# Fitting an antibody to a PTS sugar transporter subunit IIA

A binder at this site on subunit IIA of a PTS sugar transporter from Pediococcus pentosaceus faces a mixed surface. Leucine, valine and methionine side chains lie beside a polar rim of lysine, histidine and arginine, so nonpolar atoms must be covered without leaving charged groups stranded.

Target sequence: MKVLEVFNSQRVMLELEAKNKKDVITRMAQVLLEQGVISDKNAYVKSVLERDEHSTTGVGNAIAIPHGKSEVVNEPAIIFAKLHHEVEWNALDNKPVKIVVMLAIPNIAKGKVHLALLSEVAVKLMDDQLVNKLKEAKTEKCVVELLS

Starting antibody Fv: VH: DVQLQESGPSLVKPSQTLSLTCSVTGDSITSGYWSWIRKFPGNRLEYMGYVLGTGLPNYNPSLKSRISITRDTSKNQYYLDLNSVTTEDTATYYCANLMKFYWGQGTLVTVSA VL: DIVLTQSPATLSVTPGNSVSLSCRASQSISDDLHWYQQKSHESPRLLIKYADERDSGIPSRFRGRGRGTRFRLSINSVETEDFGMYFCQQSSTLNFTFGGGTKLEIK

The predicted pose of the binder on its target:
Amino acid sequence: MKVLEVFNSQRVMLELEAKNKKDVITRMAQVLLEQGVISDKNAYVKSVLERDEHSTTGVGNAIAIPHGKSEVVNEPAIIFAKLHHEVEWNALDNKPVKIVVMLAIPNIAKGKVHLALLSEVAVKLMDDQLVNKLKEAKTEKCVVELLS
Amino acid sequence: DVQLQESGPSLVKPSQTLSLTCSVTGDSITSGYWSWIRKFPGNRLEYMGYVLGTGLPNYNPSLKSRISITRDTSKNQYYLDLNSVTTEDTATYYCANLMKFYWGQGTLVTVSA
Amino acid sequence: DIVLTQSPATLSVTPGNSVSLSCRASQSISDDLHWYQQKSHESPRLLIKYADERDSGIPSRFRGRGRGTRFRLSINSVETEDFGMYFCQQSSTLNFTFGGGTKLEIK
């Protein structure tokens, strides 16, 4: 599964205002709810936070990859946010997060499919040049092109 | 051909930390799911958790307060640390990548005073 | 967690006869179910991946089927080398889980 199959410019938030990790996830989930990607925002947010409690989804270099597999997810999706202010995420490098890439996975999705998607996103976000370009990006189209 | 090889002590005392290394040859650990699994004396298998090549971990909730899985991409190795062990942690420990169906040979670790 | 229930726990068979092993998941896992054989002091050996795909080098007498919550491993005309433990494993959702195993032994 390719990133472009589950990502588009309507899922790019360039200046997200949020107070904390839960608020970030909730506001991103609201966009997915409005697009019909998820059918229950609170259930979806709970699944993402539960995964994060097992071990942090803050990978370092100001990046987090929150994700959740849930029966309230109707189709796989990626949503991107660049935060207005950095947010604490208990990341692996003990630094706050500025870029959030969230994955929503339906329960009926094959494990092979959603695990491959997470690994692909994580590999792309190891590229420091790509991450720097994402930090500088000013349009939704630019973000979509960079992650493709 | 890909090979995963566990190394570390075969005997650990209660309350100490069990530390194991998985050395990977024939594939790079920079991507994919690099896991630890253990088999208890009664033939029960338990998935302990994984680390992604990027360093992002995920742990079995029953172990999350005691477990750490880390990696060193420059050595192509990943590691298990299990804190505060008891005799109930006596098991054969495997490193594995279950997305590619790679298994190590396994190493028996006995926790005994 | 997804619970995998294997039955029977032990299966005694005369070589040449056919057997079927069962694995039931506590929720749907599509075809994300794999079968392993494990003999004493060895690593698990993959037999069947994704419910019905035989791994390379696995004899055609091993066949998997199932989808959703019910899965079976069939062994036609059991050979003496087939005795040992058999495990199912799901890869649909973390935490990945294993069944309790079926011991295949000579009658």

Antibody residues are marked HC (heavy chain) or LC (light chain), and unmarked residues belong to the target. Numbering is sequential along each chain. All structures and outcomes came from computation, with no experimental measurement. Each variant was compared with the template, the best design up to that point.

## 1. HC Y33I

In CDR-H1, HC Y33 packed against L115 and hydrogen-bonded to its backbone. With isoleucine there, predicted affinity was much higher, and this variant became the template.

HC I33 kept the packing without the hydrogen bond. HC L52 now reached L118, LC L94 reached H114, and HC N58 bonded to H54, while LC F96 left L115. The smaller side chain probably let neighbouring residues settle against the target.

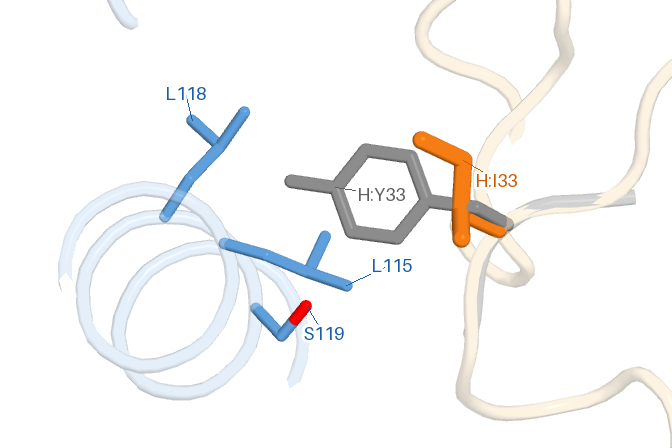
HC Y33I beside L115, L118 and S119, with the old side chain in gray, the new one in orange and target residues in blue. Here and below, any dashes link polar atoms that lie close in one sampled model; the text goes by what most predictions agree on, which may be fewer bonds.

## 2. HC T30I + LC D32N

HC T30 had no steady target contact. LC D32, in CDR-L1, packed and formed a salt bridge with K110 and hydrogen-bonded to the G111 backbone. The variant scored far below the template.

No reliable binding pose emerged. Removing a negative charge beside a lysine may have hurt, but the two substitutions could not be separated.

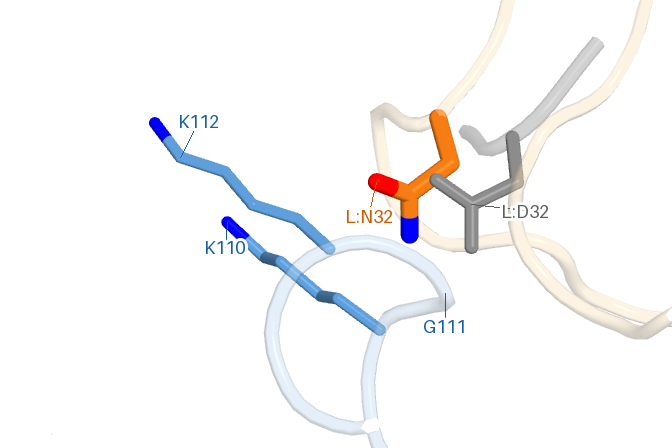
LC D32N with K110, G111 and K112.

## 3. HC T54I + LC S92N

HC T54, in CDR-H2, lay against A122, V123 and M126. LC S92, in CDR-L3, hydrogen-bonded to K69 through backbone and side chain. The pair was far superior by the score, and both substitutions joined HC Y33I in the template.

HC I54 contacted V59, A122, L125 and M126, and LC N92 preserved the bonds to K69. HC T30 gained M126, while LC D32 lost its salt bridge. Replacing a hydroxyl with hydrocarbon plausibly suited this nonpolar patch, although neither substitution was tested alone.

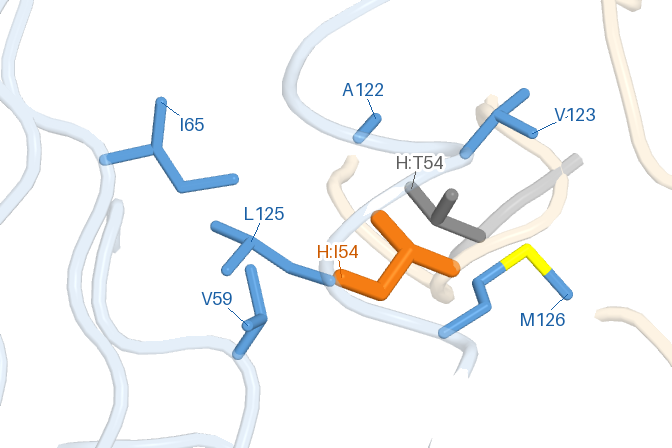
HC T54I among V59, I65, A122, V123, L125 and M126.

## 4. HC M99E

HC M99, in CDR-H3, rested on K112 and L115. Glutamate was predicted to be neutral, so methionine stayed.

HC E99 touched only L115 and formed no salt bridge with K112. Placing an acid near a lysine did not guarantee an ion pair.

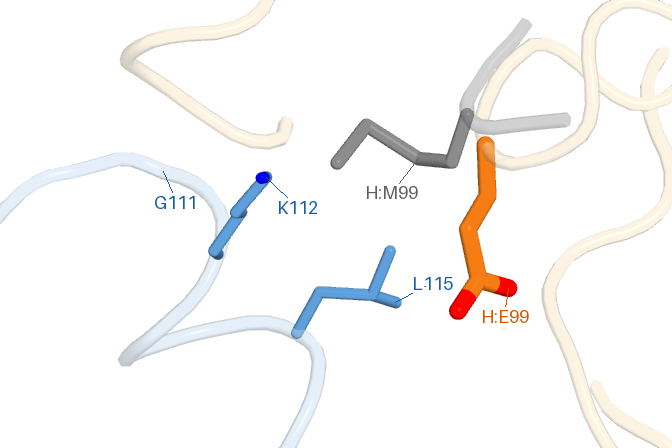
HC M99E with G111, K112 and L115.

## 5. HC S31T

HC S31, in CDR-H1, only grazed S119 and V123. Threonine left predicted affinity essentially unchanged and was not adopted.

HC T31 packed on V123, but this small contact apparently added little.

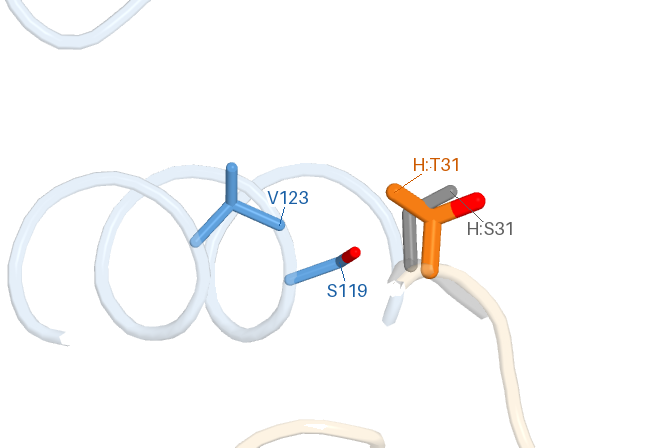
HC S31T near S119 and V123.

## 6. HC I54L + HC L56N

HC I54 covered V59, A122, L125 and M126, while HC L56 lay on T57, V59 and L118. The combination was predicted to be strongly deleterious.

The antibody took a different pose, with HC L54 just brushing E75 and HC N56 lacking a steady partner. Reshaping one nonpolar contact while making the other polar probably undid their shared grip, though the share of each was unknown.

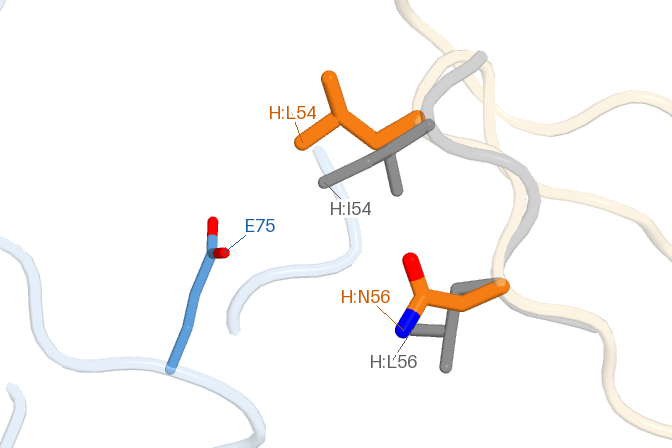
HC I54L + HC L56N with E75, the old binder laid onto the new pose.

## 7. HC G53E

HC G53, in CDR-H2, made only faint contact with M126. Predicted affinity was much lower with glutamate.

HC E53 found no stable partner. HC T30 lost M126, HC L56 lost T57, and HC N58 lost its bond to H54. Glycine may have permitted a loop shape or close approach that a charged side chain disturbed.

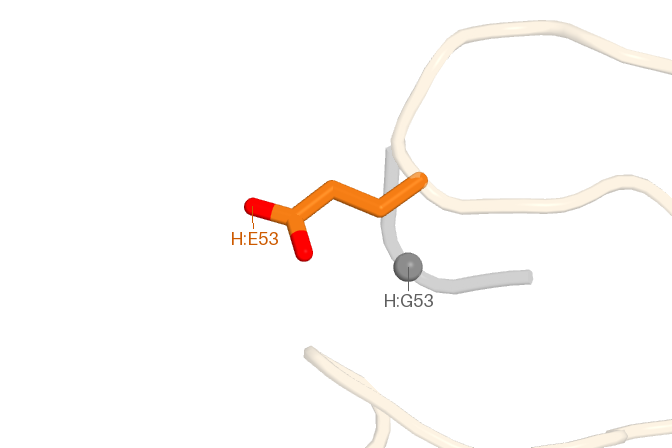
HC G53E, the old binder laid onto the new pose, with no target residue close enough to draw.

## 8. HC Y59S

HC Y59, in CDR-H2, packed against S55. The serine variant scored level with the template and was set aside.

HC S59 bonded to S55 through backbone and side chain, while HC P57 lost its backbone bond to that residue. The exchange seemed roughly even, suggesting that the aromatic ring was dispensable.

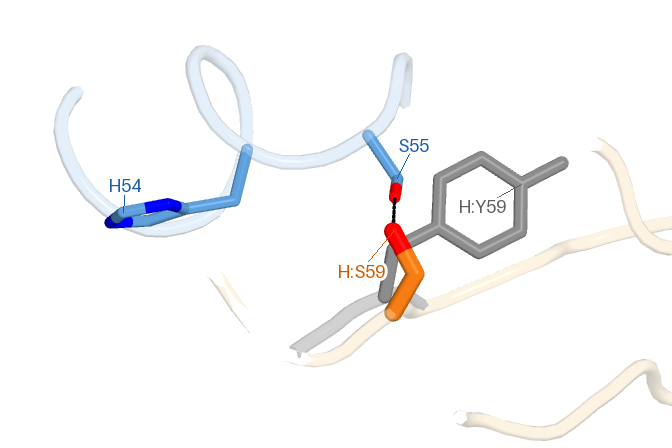
HC Y59S beside H54 and S55.

## 9. LC D32E + LC L94M

LC D32 contacted K110 and the G111 backbone, and LC L94, in CDR-L3, packed on H114 and L115. This variant was inferior by the score.

Both new residues kept those contacts. Elsewhere, HC Y50 and LC F96 gained L115 and HC K64 gained H54, but HC P57 stopped packing on S55 and HC N58 lost R51 and H54. The longer side chains may have shifted the antibody at the expense of CDR-H2.

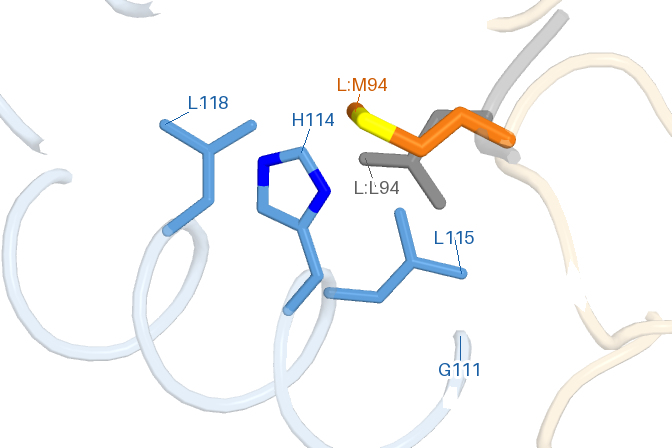
LC L94M with G111, H114, L115 and L118.

## 10. HC S31E + HC Y59I

HC S31 skimmed S119 and V123, and HC Y59 rested on S55. Together, the substitutions were predicted to be neutral, and the template stood.

HC E31 packed on V123, HC I59 only grazed H54 and S55, and LC D32 regained its salt bridge with K110. As in variants 5 and 8, both positions appeared tolerant.

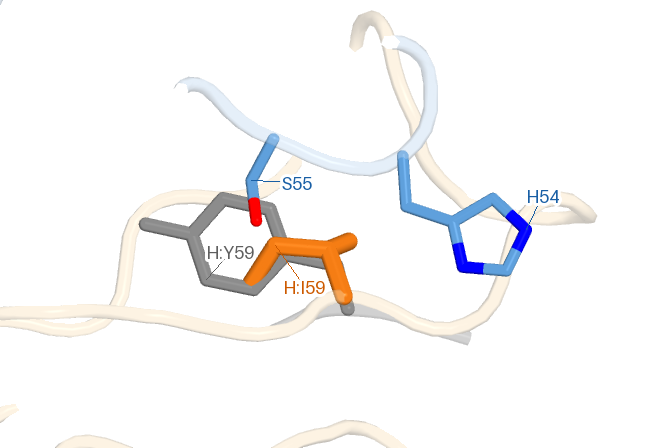
HC Y59I beside H54 and S55.

## 11. HC Y50R + LC S91R

HC Y50, in CDR-H2, lightly touched R51 and L118, and LC S91, in CDR-L3, lightly touched G111. The double arginine variant scored far below the template.

Its placement on the target was uncertain. Two long cations near R51 and the lysine-rich rim could have caused repulsion or crowding.

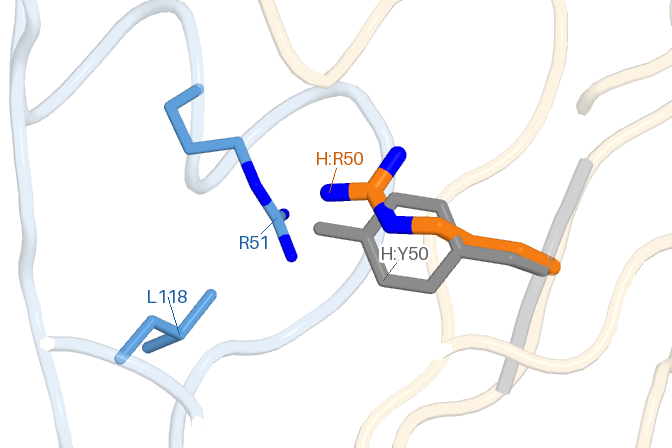
HC Y50R with R51 and L118, the variant laid onto the earlier design's pose.

## 12. HC G53I + LC Y50F

HC G53 grazed M126, and LC Y50, in CDR-L2, grazed K112. Predicted affinity was lower for the pair.

HC I53 packed on S119, A122, V123 and M126, while LC F50 brushed K110. HC P57 gained L92 and the LC D32 salt bridge returned, but HC T30 lost M126 and HC L56 lost T57. The added bulk may have displaced its neighbours, though the missing LC hydroxyl could also have mattered.

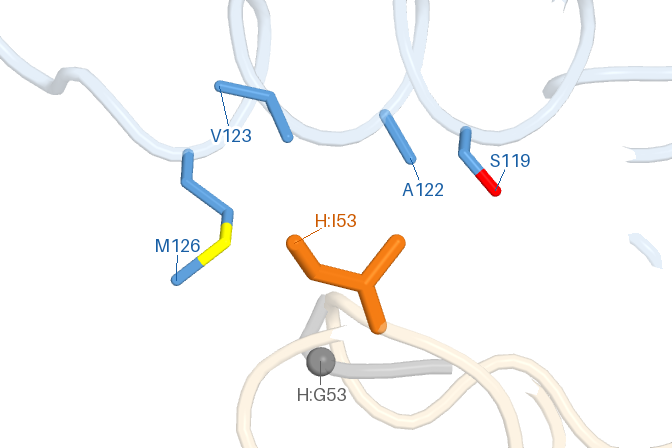
HC G53I against S119, A122, V123 and M126.

## 13. HC T30I + HC G53F

HC T30 packed on M126, which HC G53 only skimmed. These substitutions were predicted to be deleterious.

HC F53 covered S119, A122, V123 and M126, while HC I30 had no steady contact. The L92 contact and K110 salt bridge appeared again, but HC I54 lost L125 and HC L56 lost L118. All three replacements of HC G53 had cost neighbouring contacts, suggesting that the loop fitted best with glycine.

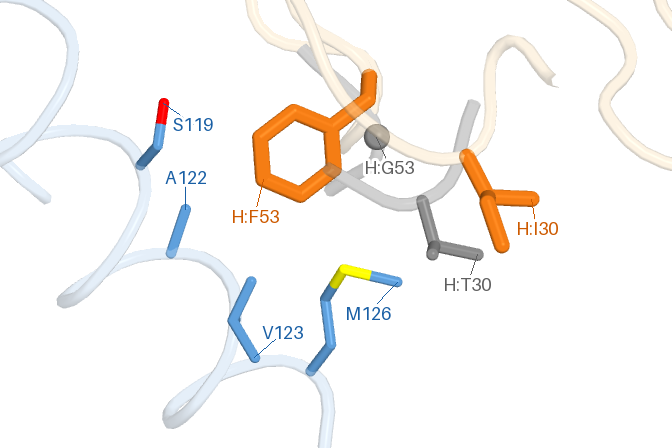
HC G53F + HC T30I with S119, A122, V123 and M126.

## 14. HC N58W + LC N92F

HC N58, in CDR-H2, packed on R51 and bonded to H54, while LC N92 bonded to K69. The aromatic pair scored below the template.

HC W58 packed on R51 and H54. LC F92 kept its backbone bond to K69, packed on I108 and K110, and bonded to G111 backbone to backbone. LC L94 also reached G111, but LC D32 lost its bond there. The extra packing probably failed to repay the lost side-chain hydrogen bonds.

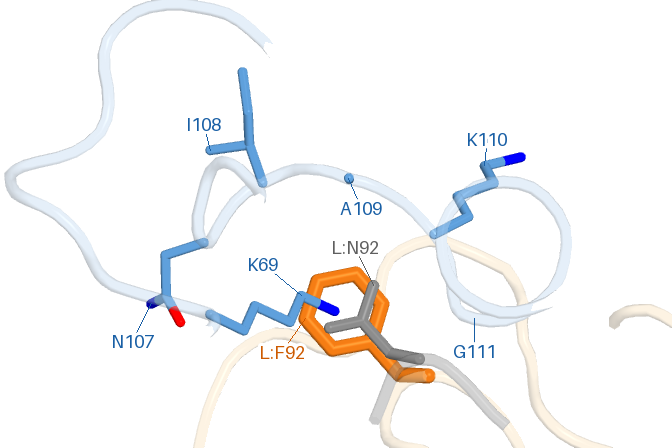
LC N92F with K69, N107, I108, A109, K110 and G111.

## The resulting design

The best design was variant 3, carrying HC Y33I + HC T54I + LC S92N. Its interface was modelled with confidence, and its predicted affinity was much higher than that of the starting antibody.

Final sequence: VH: DVQLQESGPSLVKPSQTLSLTCSVTGDSITSGIWSWIRKFPGNRLEYMGYVLGIGLPNYNPSLKSRISITRDTSKNQYYLDLNSVTTEDTATYYCANLMKFYWGQGTLVTVSA VL: DIVLTQSPATLSVTPGNSVSLSCRASQSISDDLHWYQQKSHESPRLLIKYADERDSGIPSRFRGRGRGTRFRLSINSVETEDFGMYFCQQSNTLNFTFGGGTKLEIK

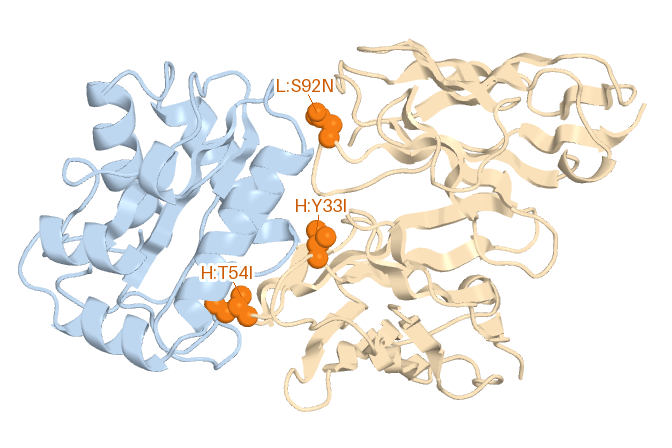
The final complex, with the target in pale blue, the binder in pale orange and side chains that differ from the start as orange spheres.

## What this target wants

The predictions favored aliphatic side chains over the nonpolar surface: HC I33 on L115, HC I54 on V59, A122, L125 and M126, and HC L52 and HC L56 on L118, supported by LC L94 on H114 and L115. At the rim they favored compact polar partners, with HC N58 at H54, LC N92 at K69, LC D31 at K110 and LC D32 at the G111 backbone. HC positions 31, 59 and 99 tolerated the changes tried.

The predictions argued against replacing HC G53 and, on the evidence of paired substitutions, against a polar residue at HC 56, arginines near the basic rim and aromatics in place of the hydrogen-bonding asparagines. A new contact was worth little when neighbouring residues lost theirs.